# Fitting a nanobody to a hydrogenase maturation protease

The site on this bacterial hydrogenase maturation protease mixes greasy side chains with acidic ones and exposed backbone. Covering a greasy patch releases water favorably, but covering a polar group carries a cost unless something replaces its bonds to water. A binder has to manage both at once.

No experiment stands behind the structures or binding outcomes here; all are predictions.

Target sequence: MMTSSPIGILGVGNLLLSDEGFGVHFIRYLNRRYTLPDQVAILDGGTSGIMLAPFIEDVRLLYVIDTVAVDAEPGSIHCFSEDDVRAGNIQARMSPHQVGLLEILDICRLRDKAPERVRMITVVPADLSTGIDLSARLRPKLAEVMATLTDLLAGENVFPQVKETVSRA

Starting nanobody: EVQLVESGGGLVQPGRSLTLSCAASGFLFRLRPYGWYRQAPGKQRELVAAIVFEYTQYADSVKGRFTISRDNAKNSIYLQMNSLRPEDTALYYCARSNSILSLDFDVWGQGTQVTVSS

Numbering is sequential along each chain and follows no antibody scheme. Target residues are labelled as such, and all others belong to the nanobody. Its three binding loops, CDR1, CDR2 and CDR3, all touch the target at the outset.

## The three loops

The first mutant carries G to Y at position 26, L to I at position 28 and R to K at position 32, all in CDR1. Put simply, it is predicted to stick less tightly than the start. Originally, L28 lies against target P6, V40, A41 and D58, and R32 pairs with target D38. The mutant cannot be placed reliably, so contacts cannot explain the loss.

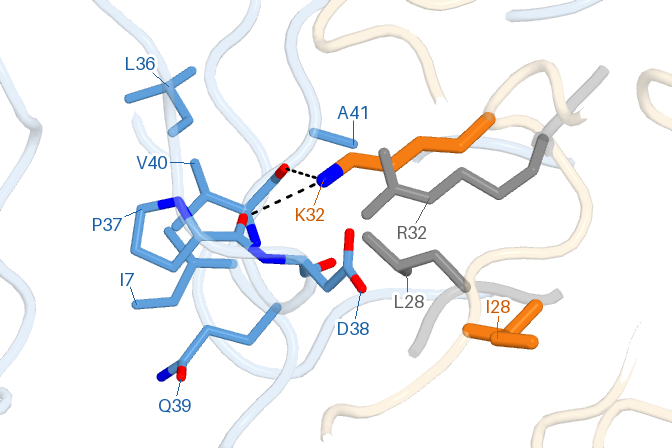
R to K at position 32 and L to I at position 28 near target D38, V40 and A41, with old side chains gray, new ones orange and target residues blue. Throughout, dashed lines are the polar contacts of just the one model drawn; the discussion ignores those that don't recur across predictions.

F to L at position 53, computed against the start, comes out positive for binding and is kept. Both side chains at this CDR2 position cover target M51 and P54, while I100 now also reaches target M51. The smaller leucine may let the loops settle closer to this helix.

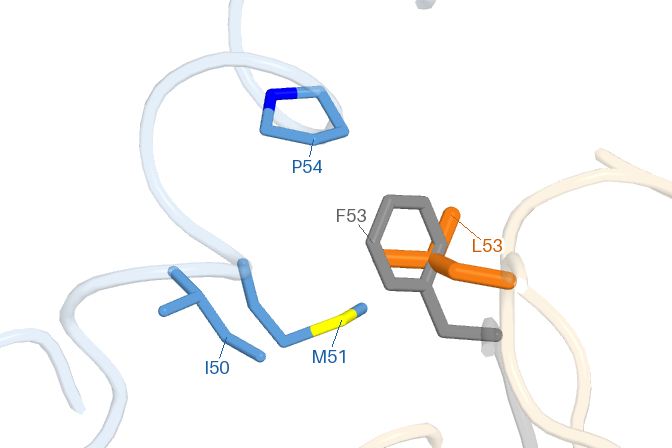
F to L at position 53 beside target I50, M51 and P54.

Swapped into the best design so far, R to K at position 96, N to Q at position 98 and L to N at position 101 boost predicted binding. All three CDR3 mutations are kept. K96 preserves the salt bridge to target D38. Where N98 has no steady partner, Q98 hydrogen-bonds to target N31 and the backbone of target Y34, L36 and I42. N101 gives up leucine's contact with target I42 but bonds to target T47 and the backbone of target D44. Satisfying these polar groups plausibly helps, although the binder also shifts and no single mutation can take the credit.

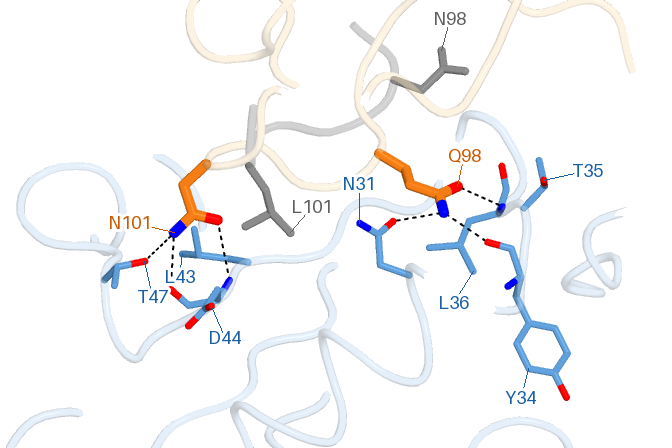
L to N at position 101 and N to Q at position 98 among target N31, Y34, L36, D44 and T47.

## Around target D38 and the neighboring strand

Once R to K at position 32, Q to N at position 98 and S to N at position 99 are in the sequence, affinity is expected to be lower. K32 gains a salt bridge to target D38, and N99 adds contact with target N31. However, N98 loses the bonds to target N31 and Y34, perhaps because it is one carbon shorter than glutamine.

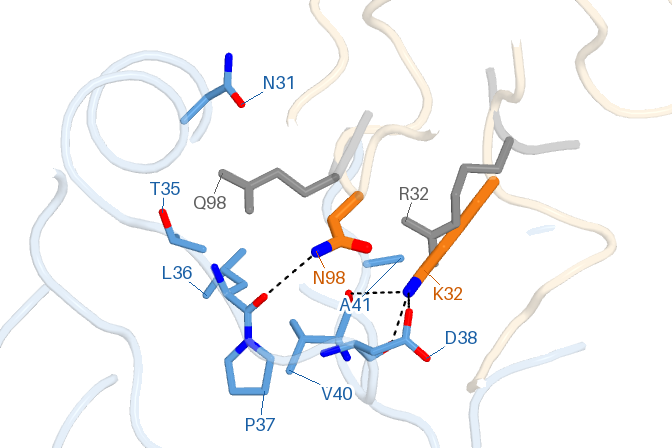
Q to N at position 98 and R to K at position 32 near target N31, L36 and D38.

Combining F to Y at position 27, L to D at position 31 and K to E at position 96 is a large predicted loss for binding. No dependable structure emerges, so only the old contacts offer clues. Aspartate replaces a leucine resting on the apolar target M51 and P54, and glutamate reverses the charge facing target D38. Either could be costly.

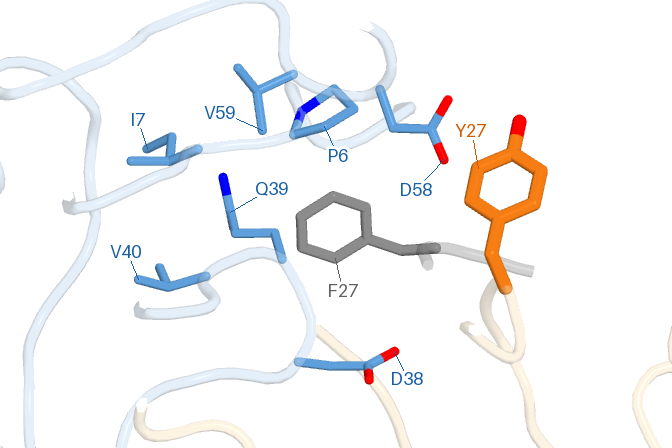
F to Y at position 27, laid onto the earlier design's pose, near target P6, Q39, V40 and V59.

With F to N at position 27, L to N at position 28 and L to I at position 31, modelled binding worsens sharply. F27 spreads over target P6, Q39, V40, A41 and V59, whereas N27 retains only target Q39. N28 loses hold of target F55 and D58, although I31 now touches both. Small amides seem poor cover for this largely apolar patch.

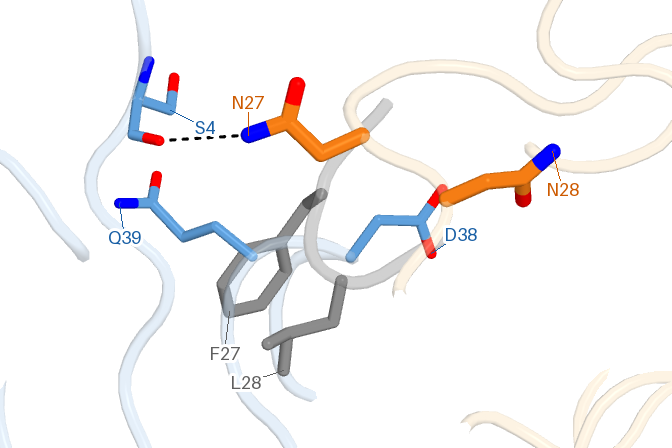
F to N at position 27 and L to N at position 28 near target S4, D38 and Q39, with the old binder laid onto the new pose.

R to K at position 32, on its own, makes the binder stick less tightly in the prediction. Arginine only grazes the target here, while lysine forms a salt bridge and a backbone hydrogen bond with target D38. Meanwhile E1 and S25 lose their bonds to that residue, and V2 and F27 gain contacts with it. The contacts do not clearly explain the loss, but they show that a new salt bridge guarantees nothing.

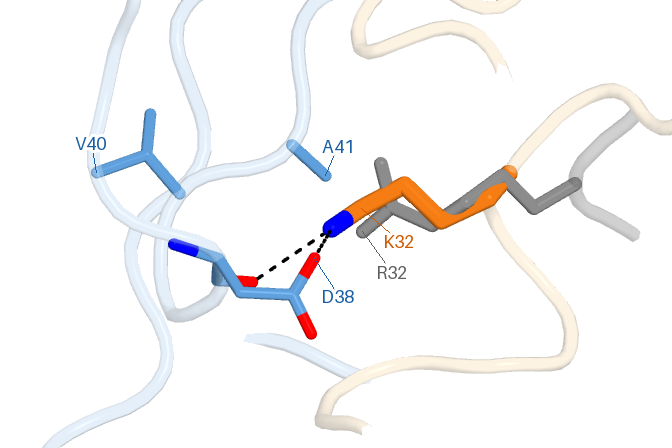
R to K at position 32 beside target D38, V40 and A41.

R to Y at position 32, I to L at position 100 and D to A at position 106, computed against the best design so far, come out strongly negative for binding. The binder shifts, and Y32 makes little contact. L100 still covers target L43, M51 and F55 but lacks the main-chain hydrogen bond to target I42, and A106 forfeits the salt bridge to target K163. Losing these polar anchors may loosen CDR3.

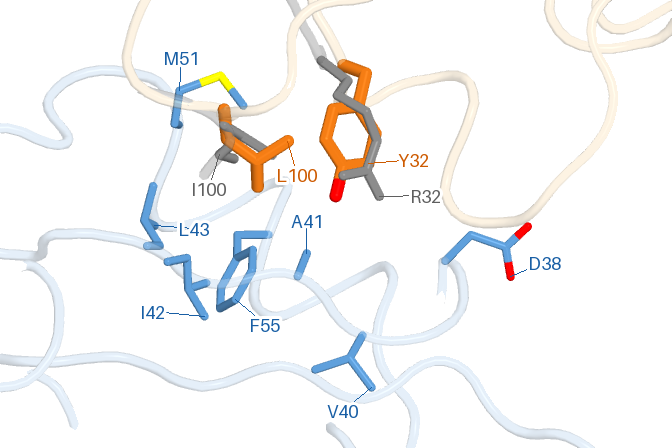
I to L at position 100 and R to Y at position 32 near target A41, I42, L43, M51 and F55.

Introduced together, Y to F at position 55, Q to N at position 98 and N to T at position 101 severely impair predicted binding. Neither ring at position 55 touches the target steadily. N98 loses glutamine's bonds to target N31, Y34 and L36, and T101 loses asparagine's bonds to target D44 and T47. The CDR3 mutations are thus the likelier cause, suggesting that reach and geometry matter as well as polarity.

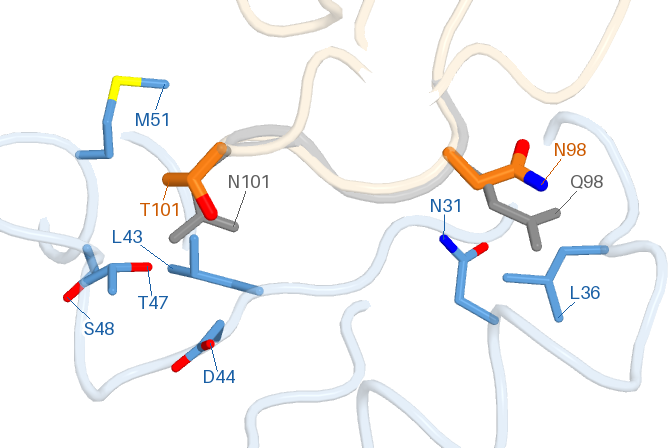
Q to N at position 98 and N to T at position 101 near target N31, L36, D44 and T47.

## The apolar patches

Once F to L at position 27, L to F at position 28 and S to M at position 99 are in place, predicted affinity is higher, and this becomes the best design so far. F28 takes over much of the surface F27 covered, including target V40, A41 and V59. Serine at position 99 touches only target I42, whereas methionine also reaches target I27 and N31 on a helix. That extra burial is a plausible contributor.

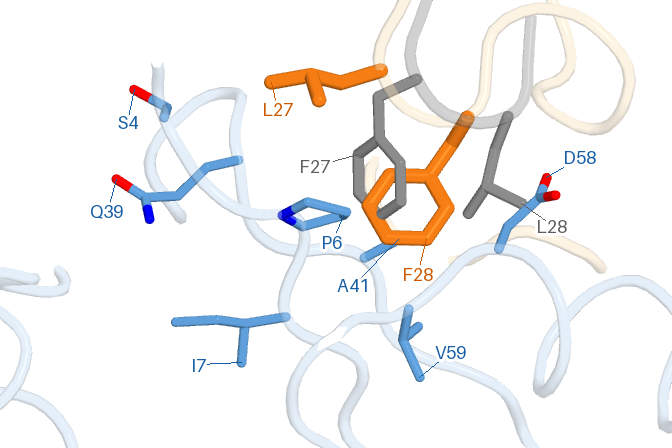
L to F at position 28 and F to L at position 27 near target P6, Q39, A41, D58 and V59.

The set of F to L at position 28, R to K at position 32 and I to M at position 100 is a computed gain for binding and is carried forward. L28 touches the same residues as F28. M100 keeps the main-chain bond to target I42 and the packing against target L43, M51 and F55. K32 adds a salt bridge to target D38, a bond to the backbone of target V40 and contact with target A41. Since this lysine mutation alone was unfavorable earlier, either its new surroundings suit it or its companions outweigh its cost.

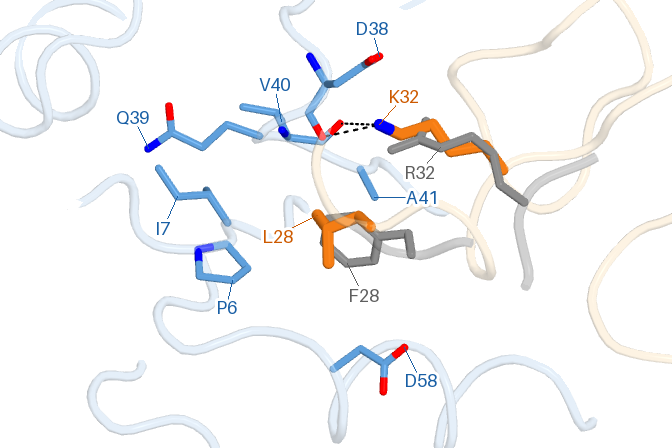
F to L at position 28 and R to K at position 32 near target P6, D38, V40, A41 and D58.

With L to Y at position 27, K to R at position 32 and L to Y at position 53, predicted binding roughly holds, and the best design so far stays as it is. Y27 adds target S4 and D38, Y53 adds target I50 and M51, and R32 reproduces lysine's polar bonds. Elsewhere, L28 loses target V59 and Q98 loses a bond to the backbone of target N31, which may offset the wider coverage.

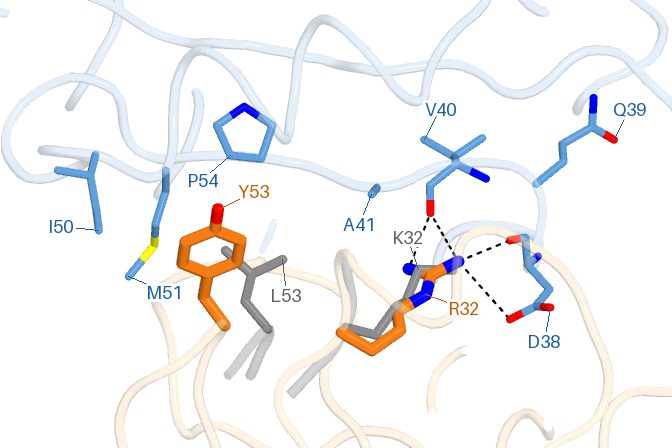
K to R at position 32 and L to Y at position 53 near target D38, V40, I50, M51 and P54.

Put simply, L to K at position 28 with M to F at positions 99 and 100 is expected to make the binder stick far less tightly. Its placement on the target is uncertain. Lysine would bring a charge to leucine's mostly apolar seat, despite the nearby target D58, and rigid rings may not fit where flexible methionines lie against target I42 and L43.

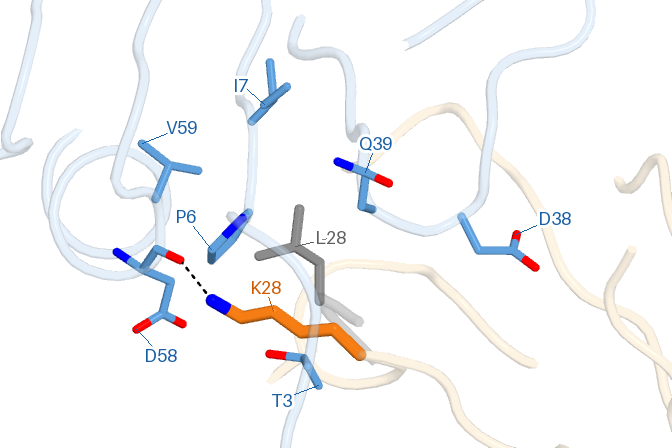
L to K at position 28 near target P6, D58 and V59.

## Along the strand, from target V40 to D44

Q to N at position 98, M to N at position 99 and N to D at position 101, computed against the best design so far, are strongly negative for binding. N98 again misses target N31 and Y34, and N99 gives up target I27 and N31. D101 loses the bond to target T47 and sets an acid beside target D44. The salt bridge from D106 to target K163 also disappears, so the damage is probably shared.

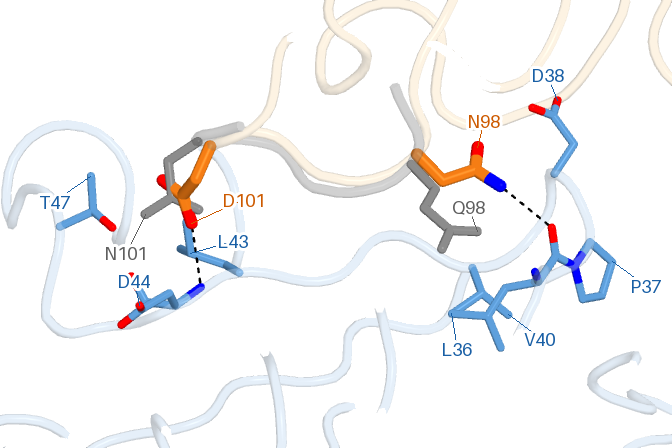
Q to N at position 98 and N to D at position 101 near target L36, L43, D44 and T47.

Swapped into the best design so far, L to H at position 27, L to I at position 28 and V to Y at position 52 greatly impair modelled binding. H27 bonds to the backbone of target D38 and Y52 rests on target M51, but I28 leaves the patch that leucine fills. F29 moves onto part of it, apparently without compensating. Isoleucine branches closer to the backbone than leucine, which may reshape CDR1.

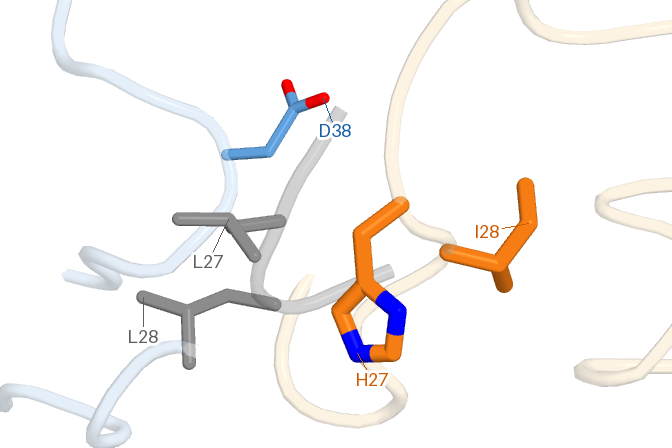
L to I at position 28 and L to H at position 27 near target D38, with the old binder laid onto the new pose.

Once K to R at position 96, M to N at position 99 and N to D at position 101 are in the sequence, expected affinity is much lower. R96 keeps the salt bridge to target D38, but N99 cannot match methionine's reach to target I27. D101 hydrogen-bonds to target T47 and S48, yet sits close to the negative charge of target D44. Repulsion and lost packing probably outweigh those bonds.

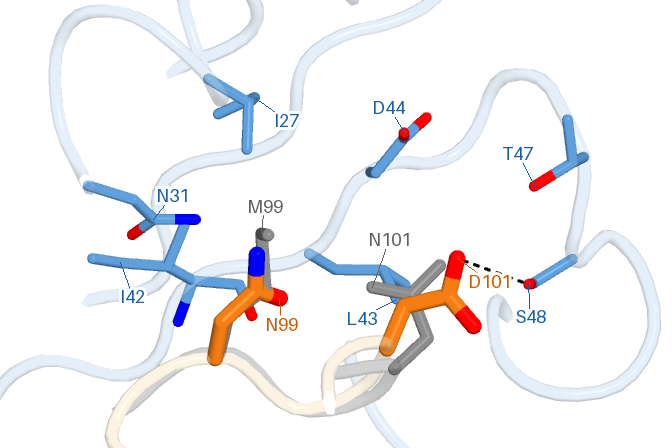
N to D at position 101 and M to N at position 99 near target I27, N31, I42, D44, T47 and S48.

## The whole interface

The best design overall is the mutant that introduces M100, and it is predicted to bind far better than the start. It differs from the start by L27 and K32 in CDR1, L53 in CDR2, and K96, Q98, M99, M100 and N101 in CDR3.

Final sequence: EVQLVESGGGLVQPGRSLTLSCAASGLLFRLKPYGWYRQAPGKQRELVAAIVLEYTQYADSVKGRFTISRDNAKNSIYLQMNSLRPEDTALYYCAKSQMMNSLDFDVWGQGTQVTVSS

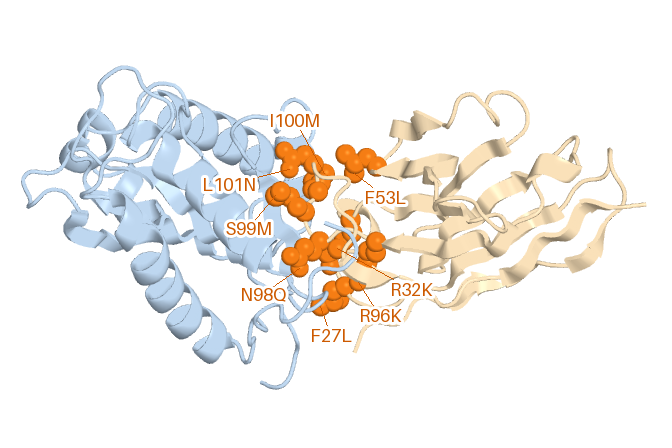
The final complex, with the target pale blue, the binder pale orange and side chains that differ from the start as orange spheres.

The predictions favor a CDR3 that bonds backbone to backbone with target I42 and flanks an apolar center with neutral amides. Glutamine at position 98 reaches target N31 and the loop beyond it, methionines at positions 99 and 100 cover the apolar patches, and asparagine at position 101 bonds to target D44 and T47. Charges are matched, with K96 facing target D38 and D106 facing target K163.

In the other loops, they favor leucine or phenylalanine at position 28, apolar side chains at positions 27 and 31, and leucine over phenylalanine at position 53. Position 32 takes a basic residue, with the choice between lysine and arginine apparently depending on its surroundings.

Most mutations come in groups, so individual preferences remain inferences. With that caution, the predictions disfavor shortening Q98, placing an acid at position 31, 96 or 101, putting rings at both positions 99 and 100, replacing M99 with asparagine, and using isoleucine or a polar side chain at position 28.